Student: The target is an HTH CENPB-type domain-containing protein from Glomeromycetes: MSTNIISESKRIIPEIKTLLECMFHTGIANPRQKMSAQEMREELLLRESRGEINIDDIPKESTIANWITTFSRKWKQSMALRNIEEAEKE

The starting binder is this nanobody: QVQLVESGGGLVQPGGSLRLSCAASRSLSDFIMVGWYRQAPGKERESVASHFIDGFIKYADSVKGRFTISRDNAKNTVYLQMNSLKPEDTAVYYCTTADRKTRELSWGQGTQVTVSS

Structure prediction before any mutation:
């Protein structure tokens, strides 16, 4: 059993979180554009190279991967509630 | 390029309500996200409410249950209904969009909300 604690997931500042959310929802709107944690981090690094964000605010790839797992779960729960509401149209 | 025009801000007593409006110069379907940010004096700009194109809505913890974001696609307009206002809600409120293709953020000029007795 390998239950090591990964401790970095809580340090995403609000501006970066907004960008991650937009990148996540891009993949929902167009599955061919779905981004991995690595691709999301590469986008953040590109923005940093343009001076748009601070390198110290860019999360590690593992932090982004954990965030995707958590946010995807929240998104799926939200979609499930909408499906229940839609069932009464029948 | 998008123009975003906010309205509906003002001075209100604690416990009061305001409804902010943001008229966009393009279809709301052009954006992966539409939303509201605010900035109080001496503080960083923070997300208040976000409405994503897939229907997912996110609120800051400090406004949950009091604020409601909605949109009227036919009028290219985003709304923020603010109820049970507190002095801590005093800020300039900005309409914000993220472009569907580039994810670039666009900002309105802001509308002042002041909650004071």
């Amino acid at each position: 059993m390998s239950t090591n604690i990964i401790s970095e997931s809580k340090r995403i500042i609000p501006e970066i979180k907004t960008l991650l959310e937009c990148m996540f929802h891009t993949g929902i709107a167009n599955p061919r554009q779905k981004m991995s944690a690595q691709e999301m981090r590469e986008e953040l690094l590109l923005r940093e190279s343009r001076g748009e964000i601070n390198i110290d605010d860019i999360p590690k790839e593992s932090t982004i991967a954990n965030w995707i797992t958590t946010f995807s779960r929240k998104w799926k729960q939200s979609m499930a509630l909408r499906n229940i509401e839609e069932a009464e149209k029948e | 390029q998008v123009q975003l025009v906010e309205s509906g801000g003002g001075l209100v007593q604690p416990g009061g309500s305001l409804r902010l409006s943001c008229a966009a110069s393009r279809s709301l379907s052009d954006f992966i996200m539409v939303g509201w940010y605010r900035q109080a004096p001496g503080k960083e700009r923070e997300s208040v409410a976000s409405h994503f194109i897939d229907g997912f809505i996110k609120y800051a913890d400090s406004v949950k249950g009091r604020f409601t974001i909605s949109r009227d696609n036919a009028k290219n307009t985003v709304y923020l209904q603010m109820n049970s206002l507190k002095p801590e809600d005093t800020a300039v409120y900005y309409c914000t969009t993220a472009d569907r293709k580039t994810r670039e953020l666009s900002w309105g000029q802001g509308t002042q909300v002041t909650v004071s007795s």

Where do they meet?

Tutor: On a mostly helical target surface. Numbering runs sequentially along each chain, not by an antibody scheme. The binder's CDR1 and CDR2 gather around target Cys22 and His25, with CDR2 extending to Trp75, while CDR3 reaches from target Met23 and Thr26 toward Arg47 and Glu52. All structures here are computed, so every binding effect is a prediction, not a measurement.

Student: Binder Arg103 touches target Cys22 and Met23, hydrogen-bonds to Thr26 and pairs with Glu43, while binder Gly55 and Arg100 graze Arg82 and Ala29, respectively. Does a variant with Gly55 to Asp, Arg100 to His and Arg103 to Leu retain less affinity?

Tutor: Yes, it is predicted to retain less, with no reliable placement. Losing Arg103's polar contacts may contribute.

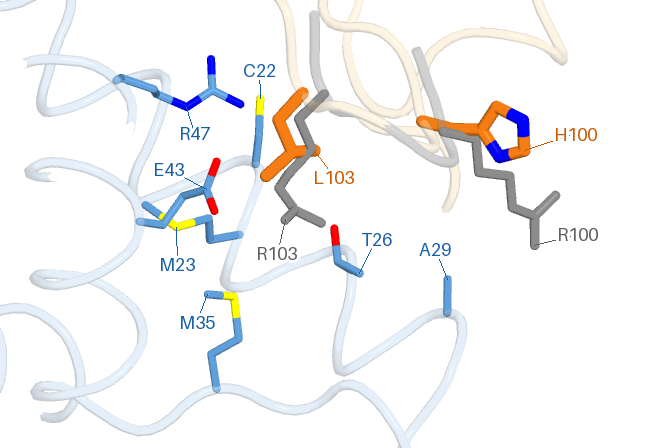
Arg103 to Leu and Arg100 to His near target Thr26, Ala29 and Glu43, with old side chains gray, new ones orange and target residues blue. Here and below, any dashes link polar atoms that lie close in one sampled model; the description keeps to bonds found in a majority of the models.

Student: Binder Ile32 rests against target Cys22, His25 and Thr26. Binder Asp54 hydrogen-bonds to His25 and Trp75, and binder Glu104 sits near the like-charged Glu52. Would Ile32 to Tyr, Asp54 to Gln and Glu104 to Leu bind less well?

Tutor: Yes, far less well in the prediction, and the pose is uncertain. Larger residues at 32 and 54 might crowd target His25.

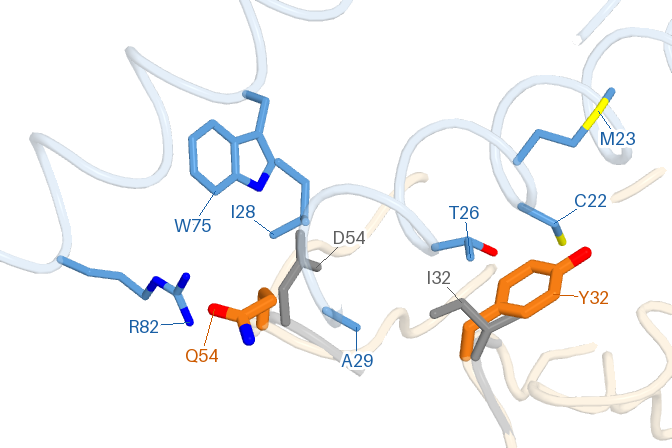
Asp54 to Gln and Ile32 to Tyr, overlaid on the earlier pose, near target Cys22, Thr26 and Trp75.

Student: How would binding shift with Gly55 to Pro, Arg103 to Glu and Glu104 to Ser?

Tutor: It would likely weaken greatly, with no dependable pose. Proline may strain CDR2, and binder Glu103 could repel target Glu43.

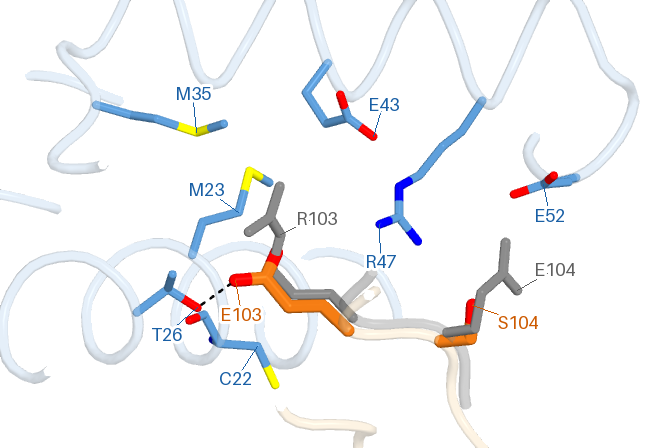
Arg103 to Glu and Glu104 to Ser near target Glu43, Arg47 and Glu52.

Student: Binder Phe52 lies against target Glu21, Cys22 and His25. Is binding lost with Phe52 to Leu?

Tutor: Yes, predicted binding declines sharply. The new contacts are unclear, but leucine is also hydrophobic, so the ring's size and flatness probably matter.

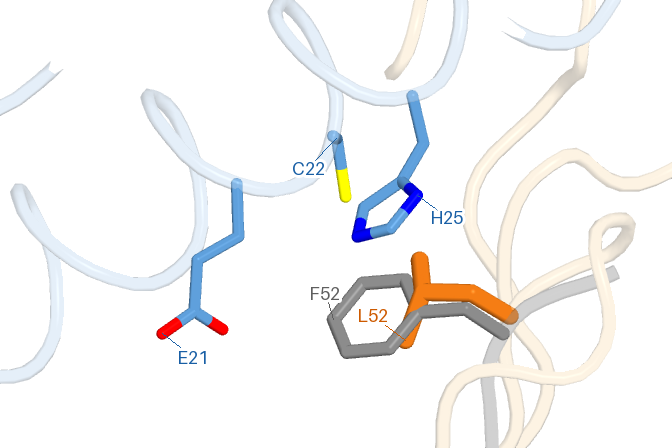
Phe52 to Leu beside target Glu21, Cys22 and His25.

Student: Binder Phe56 nestles among target His25, Phe71, Trp75 and Ser78. Does combining Phe52 to Leu, Phe56 to Leu and Arg103 to Ile leave less affinity?

Tutor: Yes, much less is expected, and no placement is convincing. The substitution at 52 could suffice, so we learn little about the others.

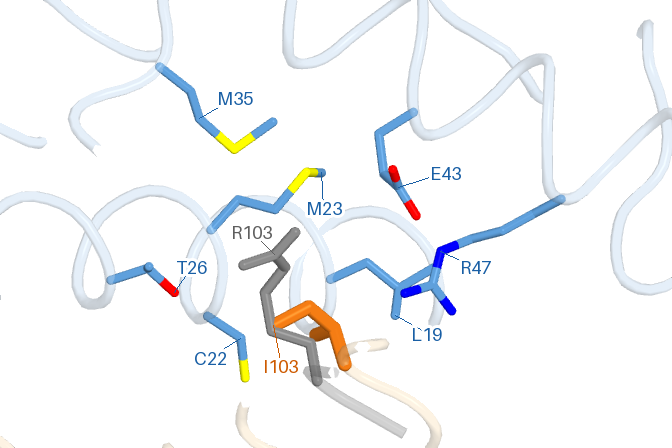
Arg103 to Ile near target Cys22, Met23 and Thr26.

Student: Binder Ser29 has no lasting target contact. Would Ser29 to Phe, Ile32 to Val and Asp54 to Tyr bind less well?

Tutor: Yes, modelled binding is far poorer, with the pose unresolved. Tyrosine may not fit where aspartate makes its hydrogen bonds.

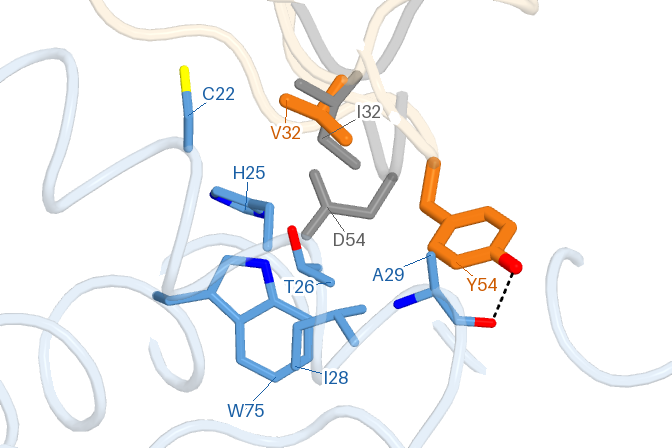
Asp54 to Tyr and Ile32 to Val near target Cys22, His25 and Trp75.

Student: Binder Ile53 just brushes target Ala29. How would binding shift with Ile32 to Val, Ile53 to Thr and Gly55 to Ser?

Tutor: It would likely weaken a great deal. No trustworthy contacts emerge to explain why such modest substitutions cost so much.

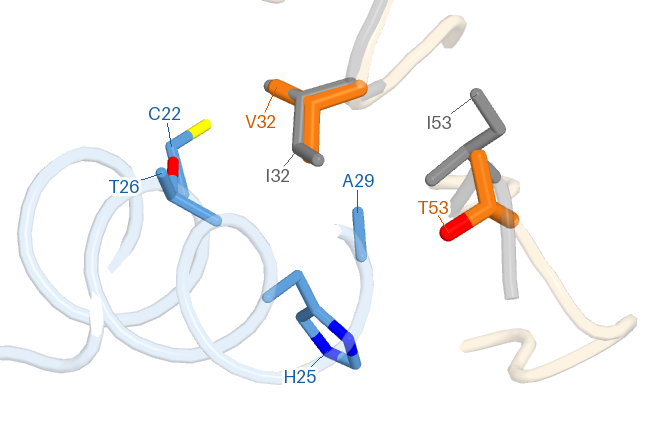
Ile32 to Val and Ile53 to Thr, overlaid on the earlier pose, near target His25, Thr26 and Ala29.

Student: Is binding lost with Phe56 to Tyr, at the ring facing target Phe71 and Trp75?

Tutor: No, a gain is predicted, and this variant replaces the starting design as the current lead. Tyr56 touches the same target residues. Its hydroxyl may suit the patch's polar rim, but no new hydrogen bond from it explains the gain.

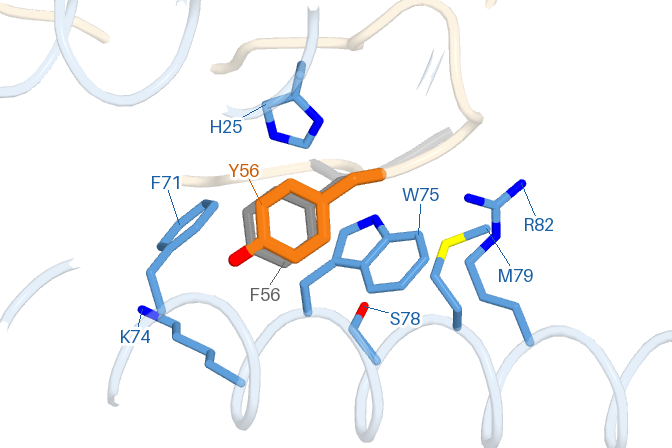
Phe56 to Tyr among target His25, Phe71, Trp75 and Ser78.

Student: In the current lead, binder Glu104 forms a salt bridge with target Arg47. Does a variant with Asp54 to Tyr, Tyr56 to Phe and Glu104 to Arg retain less affinity?

Tutor: Yes, far less by prediction, with no settled pose. It undoes the gain at 56 and probably sacrifices both that bridge and Asp54's hydrogen bonds.

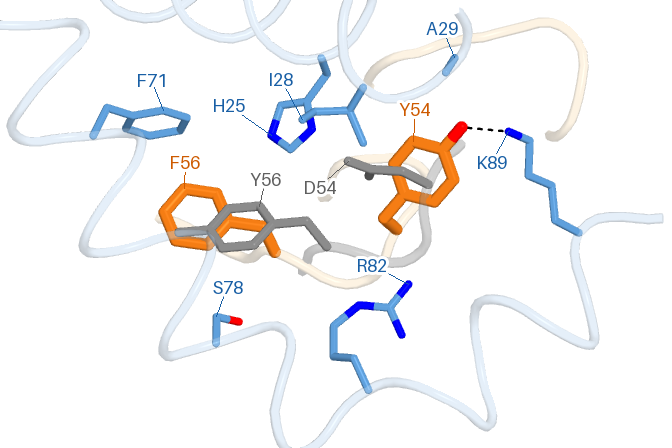
Tyr56 to Phe and Asp54 to Tyr near target His25, Ile28 and Phe71.

Student: Binder Gly55 now makes a backbone hydrogen bond with target Arg82. Would Asp54 to Thr, Gly55 to Leu and Arg103 to Ile bind less well than the current lead?

Tutor: Yes, computed binding is much weaker and the placement doubtful. All three old residues make hydrogen bonds, so any of these substitutions could be responsible.

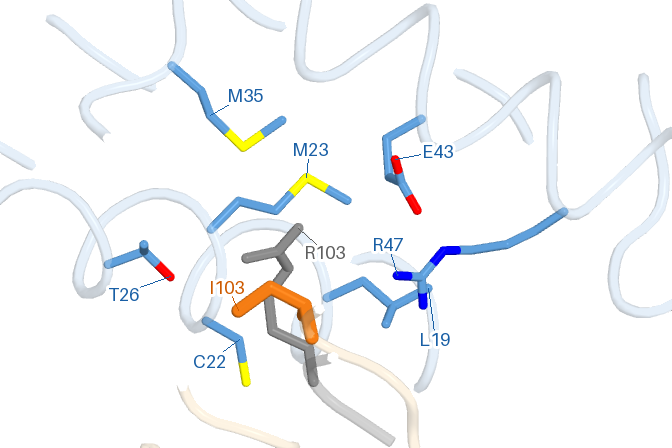
Arg103 to Ile beside target Met23, Thr26 and Glu43.

Student: How would binding shift with just Asp54 to Asn, where the binder bonds to target His25 and Trp75?

Tutor: It would likely weaken sharply, leaving no credible pose. Asparagine is nearly the same size, but it is neutral and swaps an acceptor oxygen for a donor group. That suggests the carboxylate itself matters.

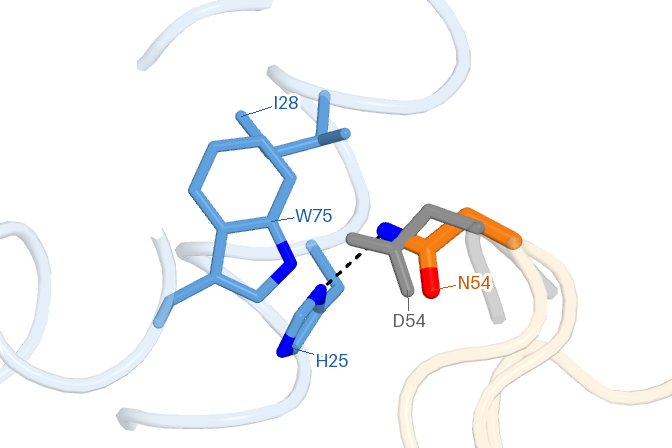
Asp54 to Asn beside target His25, Ile28 and Trp75.

Student: Binder Glu104 pairs with target Arg47 but remains near Glu52. Is binding lost with Glu104 to Tyr?

Tutor: No, it is predicted to improve, and Tyr104 joins Tyr56 in the current lead. It leans on target Arg47 and Glu52 and hydrogen-bonds to Glu52. Those contacts and relief from repulsion apparently outweigh losing its salt bridge, along with the one between binder Arg103 and target Glu43.

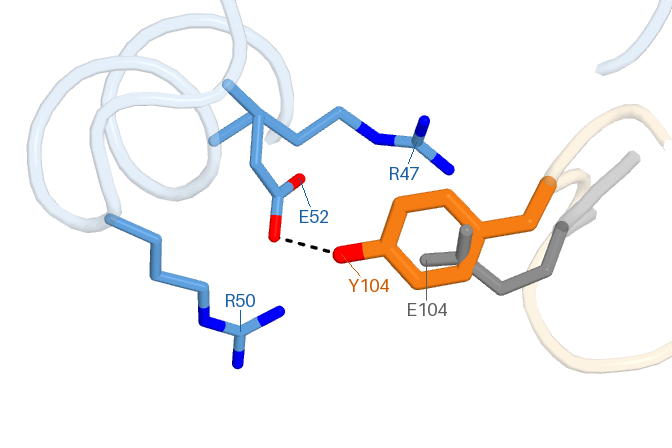
Glu104 to Tyr near target Arg47, Arg50 and Glu52.

Student: Besides making hydrogen bonds, binder Asp54 sits against target His25 and Ile28. Does the Asp54 to Leu variant retain less affinity?

Tutor: Yes, far less is predicted. Leucine touches target Ile28 and Ala29 but loses the bonds to His25 and Trp75, and binder Lys58 ends up near the like-charged target Lys17. Hydrophobic contact seems a poor replacement here.

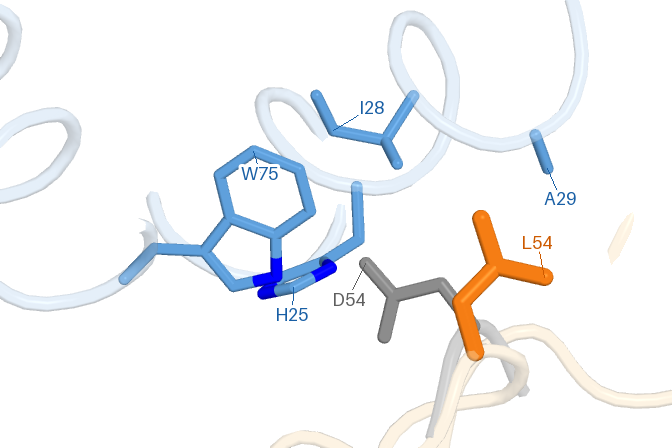
Asp54 to Leu among target His25, Ile28, Ala29 and Trp75.

Student: Binder Arg103 still hydrogen-bonds to target Thr26. Would Arg103 to Lys bind less well?

Tutor: Yes, less well in the model. Lysine lies along target Cys22, Met23 and Thr26 without that hydrogen bond, which may explain the decline.

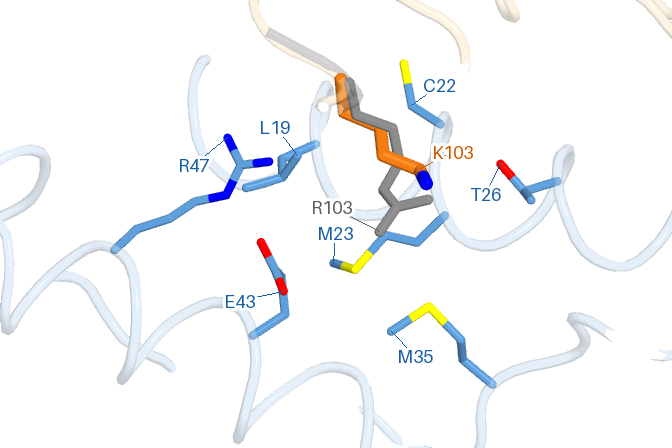
Arg103 to Lys near target Cys22, Met23 and Thr26.

Student: How would binding shift with Gly55 to Asp, Tyr56 to Leu and Tyr104 to Arg, at positions touching target Arg82, Trp75 and Glu52, respectively?

Tutor: It would likely fall steeply. The pose is too uncertain to read, but removing both rings plausibly costs contact at both ends of the site.

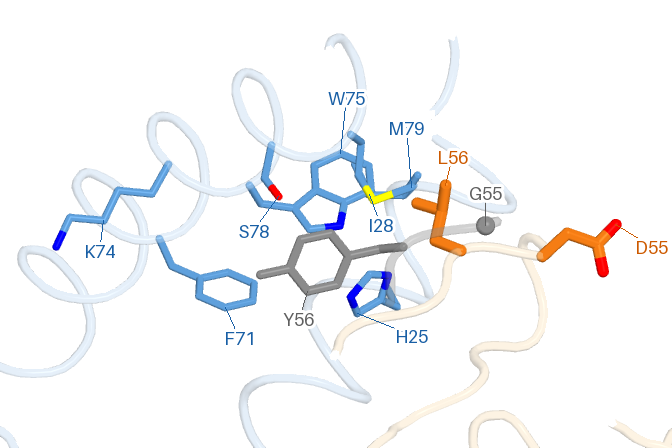
Tyr56 to Leu and Gly55 to Asp near target His25, Phe71 and Trp75.

Student: Is binding lost when Ser29 to Phe, outside the contact surface, joins Arg103 to Lys and Tyr104 to Arg?

Tutor: Yes, a large decline is predicted. Phe29 finds no stable partner, and Lys103 again lacks the bond to target Thr26. Arg104 forms a salt bridge with target Glu52 but approaches the positive Arg50. Several costs may add up.

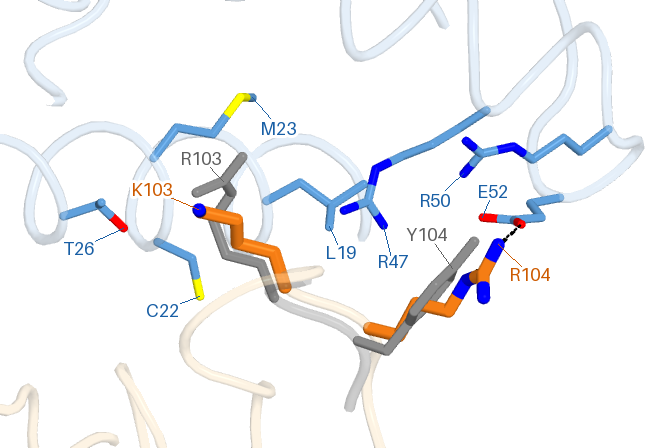
Arg103 to Lys and Tyr104 to Arg near target Thr26, Arg50 and Glu52.

Student: Does Tyr104 to Arg alone, replacing the ring against target Arg47 and Glu52, leave less affinity?

Tutor: Yes, less is expected. Arginine again pairs with target Glu52 close to Arg50. Since glutamate and arginine each meet a like charge here, this mixed patch seems to prefer neutral tyrosine.

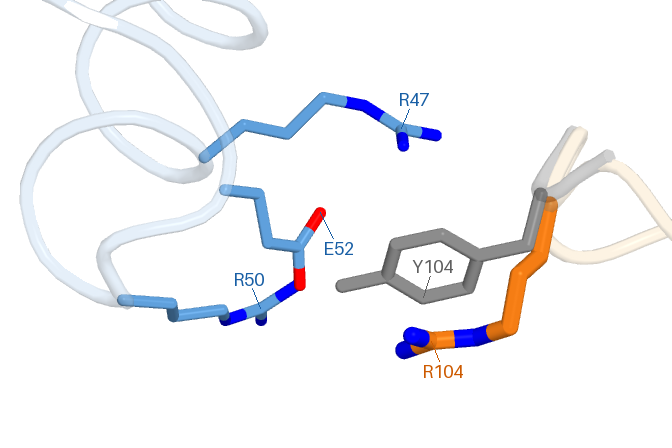
Tyr104 to Arg beside target Arg47, Arg50 and Glu52.

Student: Binder Ile32 and Arg103 both contact target Cys22 and Thr26, while binder Arg100 only skims Ala29. Would Ile32 to Val, Arg100 to Leu and Arg103 to Lys bind less well?

Tutor: No, this variant is predicted to bind better and becomes the current lead. Val32 keeps isoleucine's partners, Leu100 settles against target Thr26, and Lys103 now hydrogen-bonds to that threonine, though binder Phe52 loses touch with target Cys22. A closer fit around Thr26 may explain why lysine works here despite its cost alone, but no single substitution can take the credit.

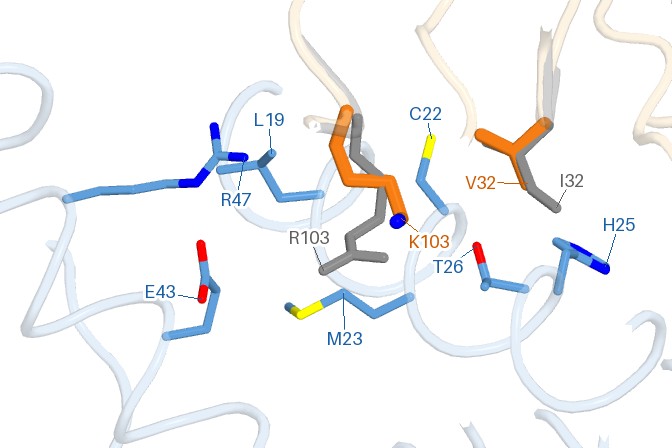
Arg103 to Lys and Ile32 to Val near target Cys22, His25 and Thr26.

Student: Which design is best overall?

Tutor: That one, with predicted binding far better than at the start. It carries Ile32 to Val, Phe56 to Tyr, Arg100 to Leu, Arg103 to Lys and Glu104 to Tyr: QVQLVESGGGLVQPGGSLRLSCAASRSLSDFVMVGWYRQAPGKERESVASHFIDGYIKYADSVKGRFTISRDNAKNTVYLQMNSLKPEDTAVYYCTTADLKTKYLSWGQGTQVTVSS

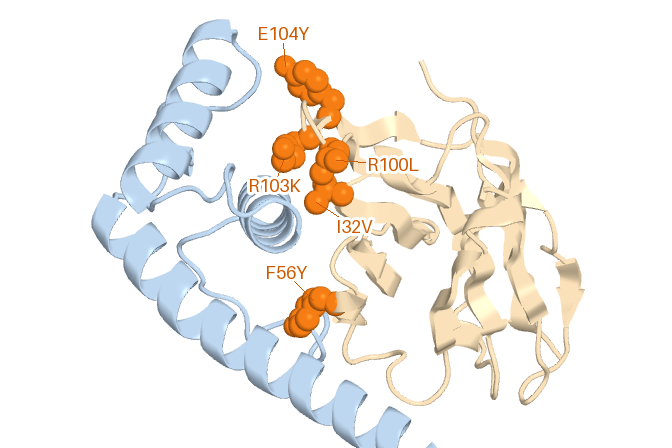
The whole final complex, with the target pale blue, the binder pale orange and side chains that differ from the start as orange spheres.

Student: What does this target want from a binder?

Tutor: In CDR2, the predictions favor aromatic Phe52 and Tyr56 around target His25, with binder Asp54 bonding to His25 and Trp75. Binder Lys58 keeps a salt bridge to target Glu21, and binder Thr102 a backbone hydrogen bond to Arg47, though neither is varied.

Around target Thr26, they favor hydrophobic Val32 and Leu100 together with a long hydrogen-bond donor at 103. At 104 they favor tyrosine, which bonds to target Glu52 without bringing a charge.

They argue against replacing Asp54, even with asparagine, trading Phe52's ring for leucine, placing a charge at 104, or introducing Lys103 alone. Keeping Gly55 looks prudent, although its substitutions only appear alongside others.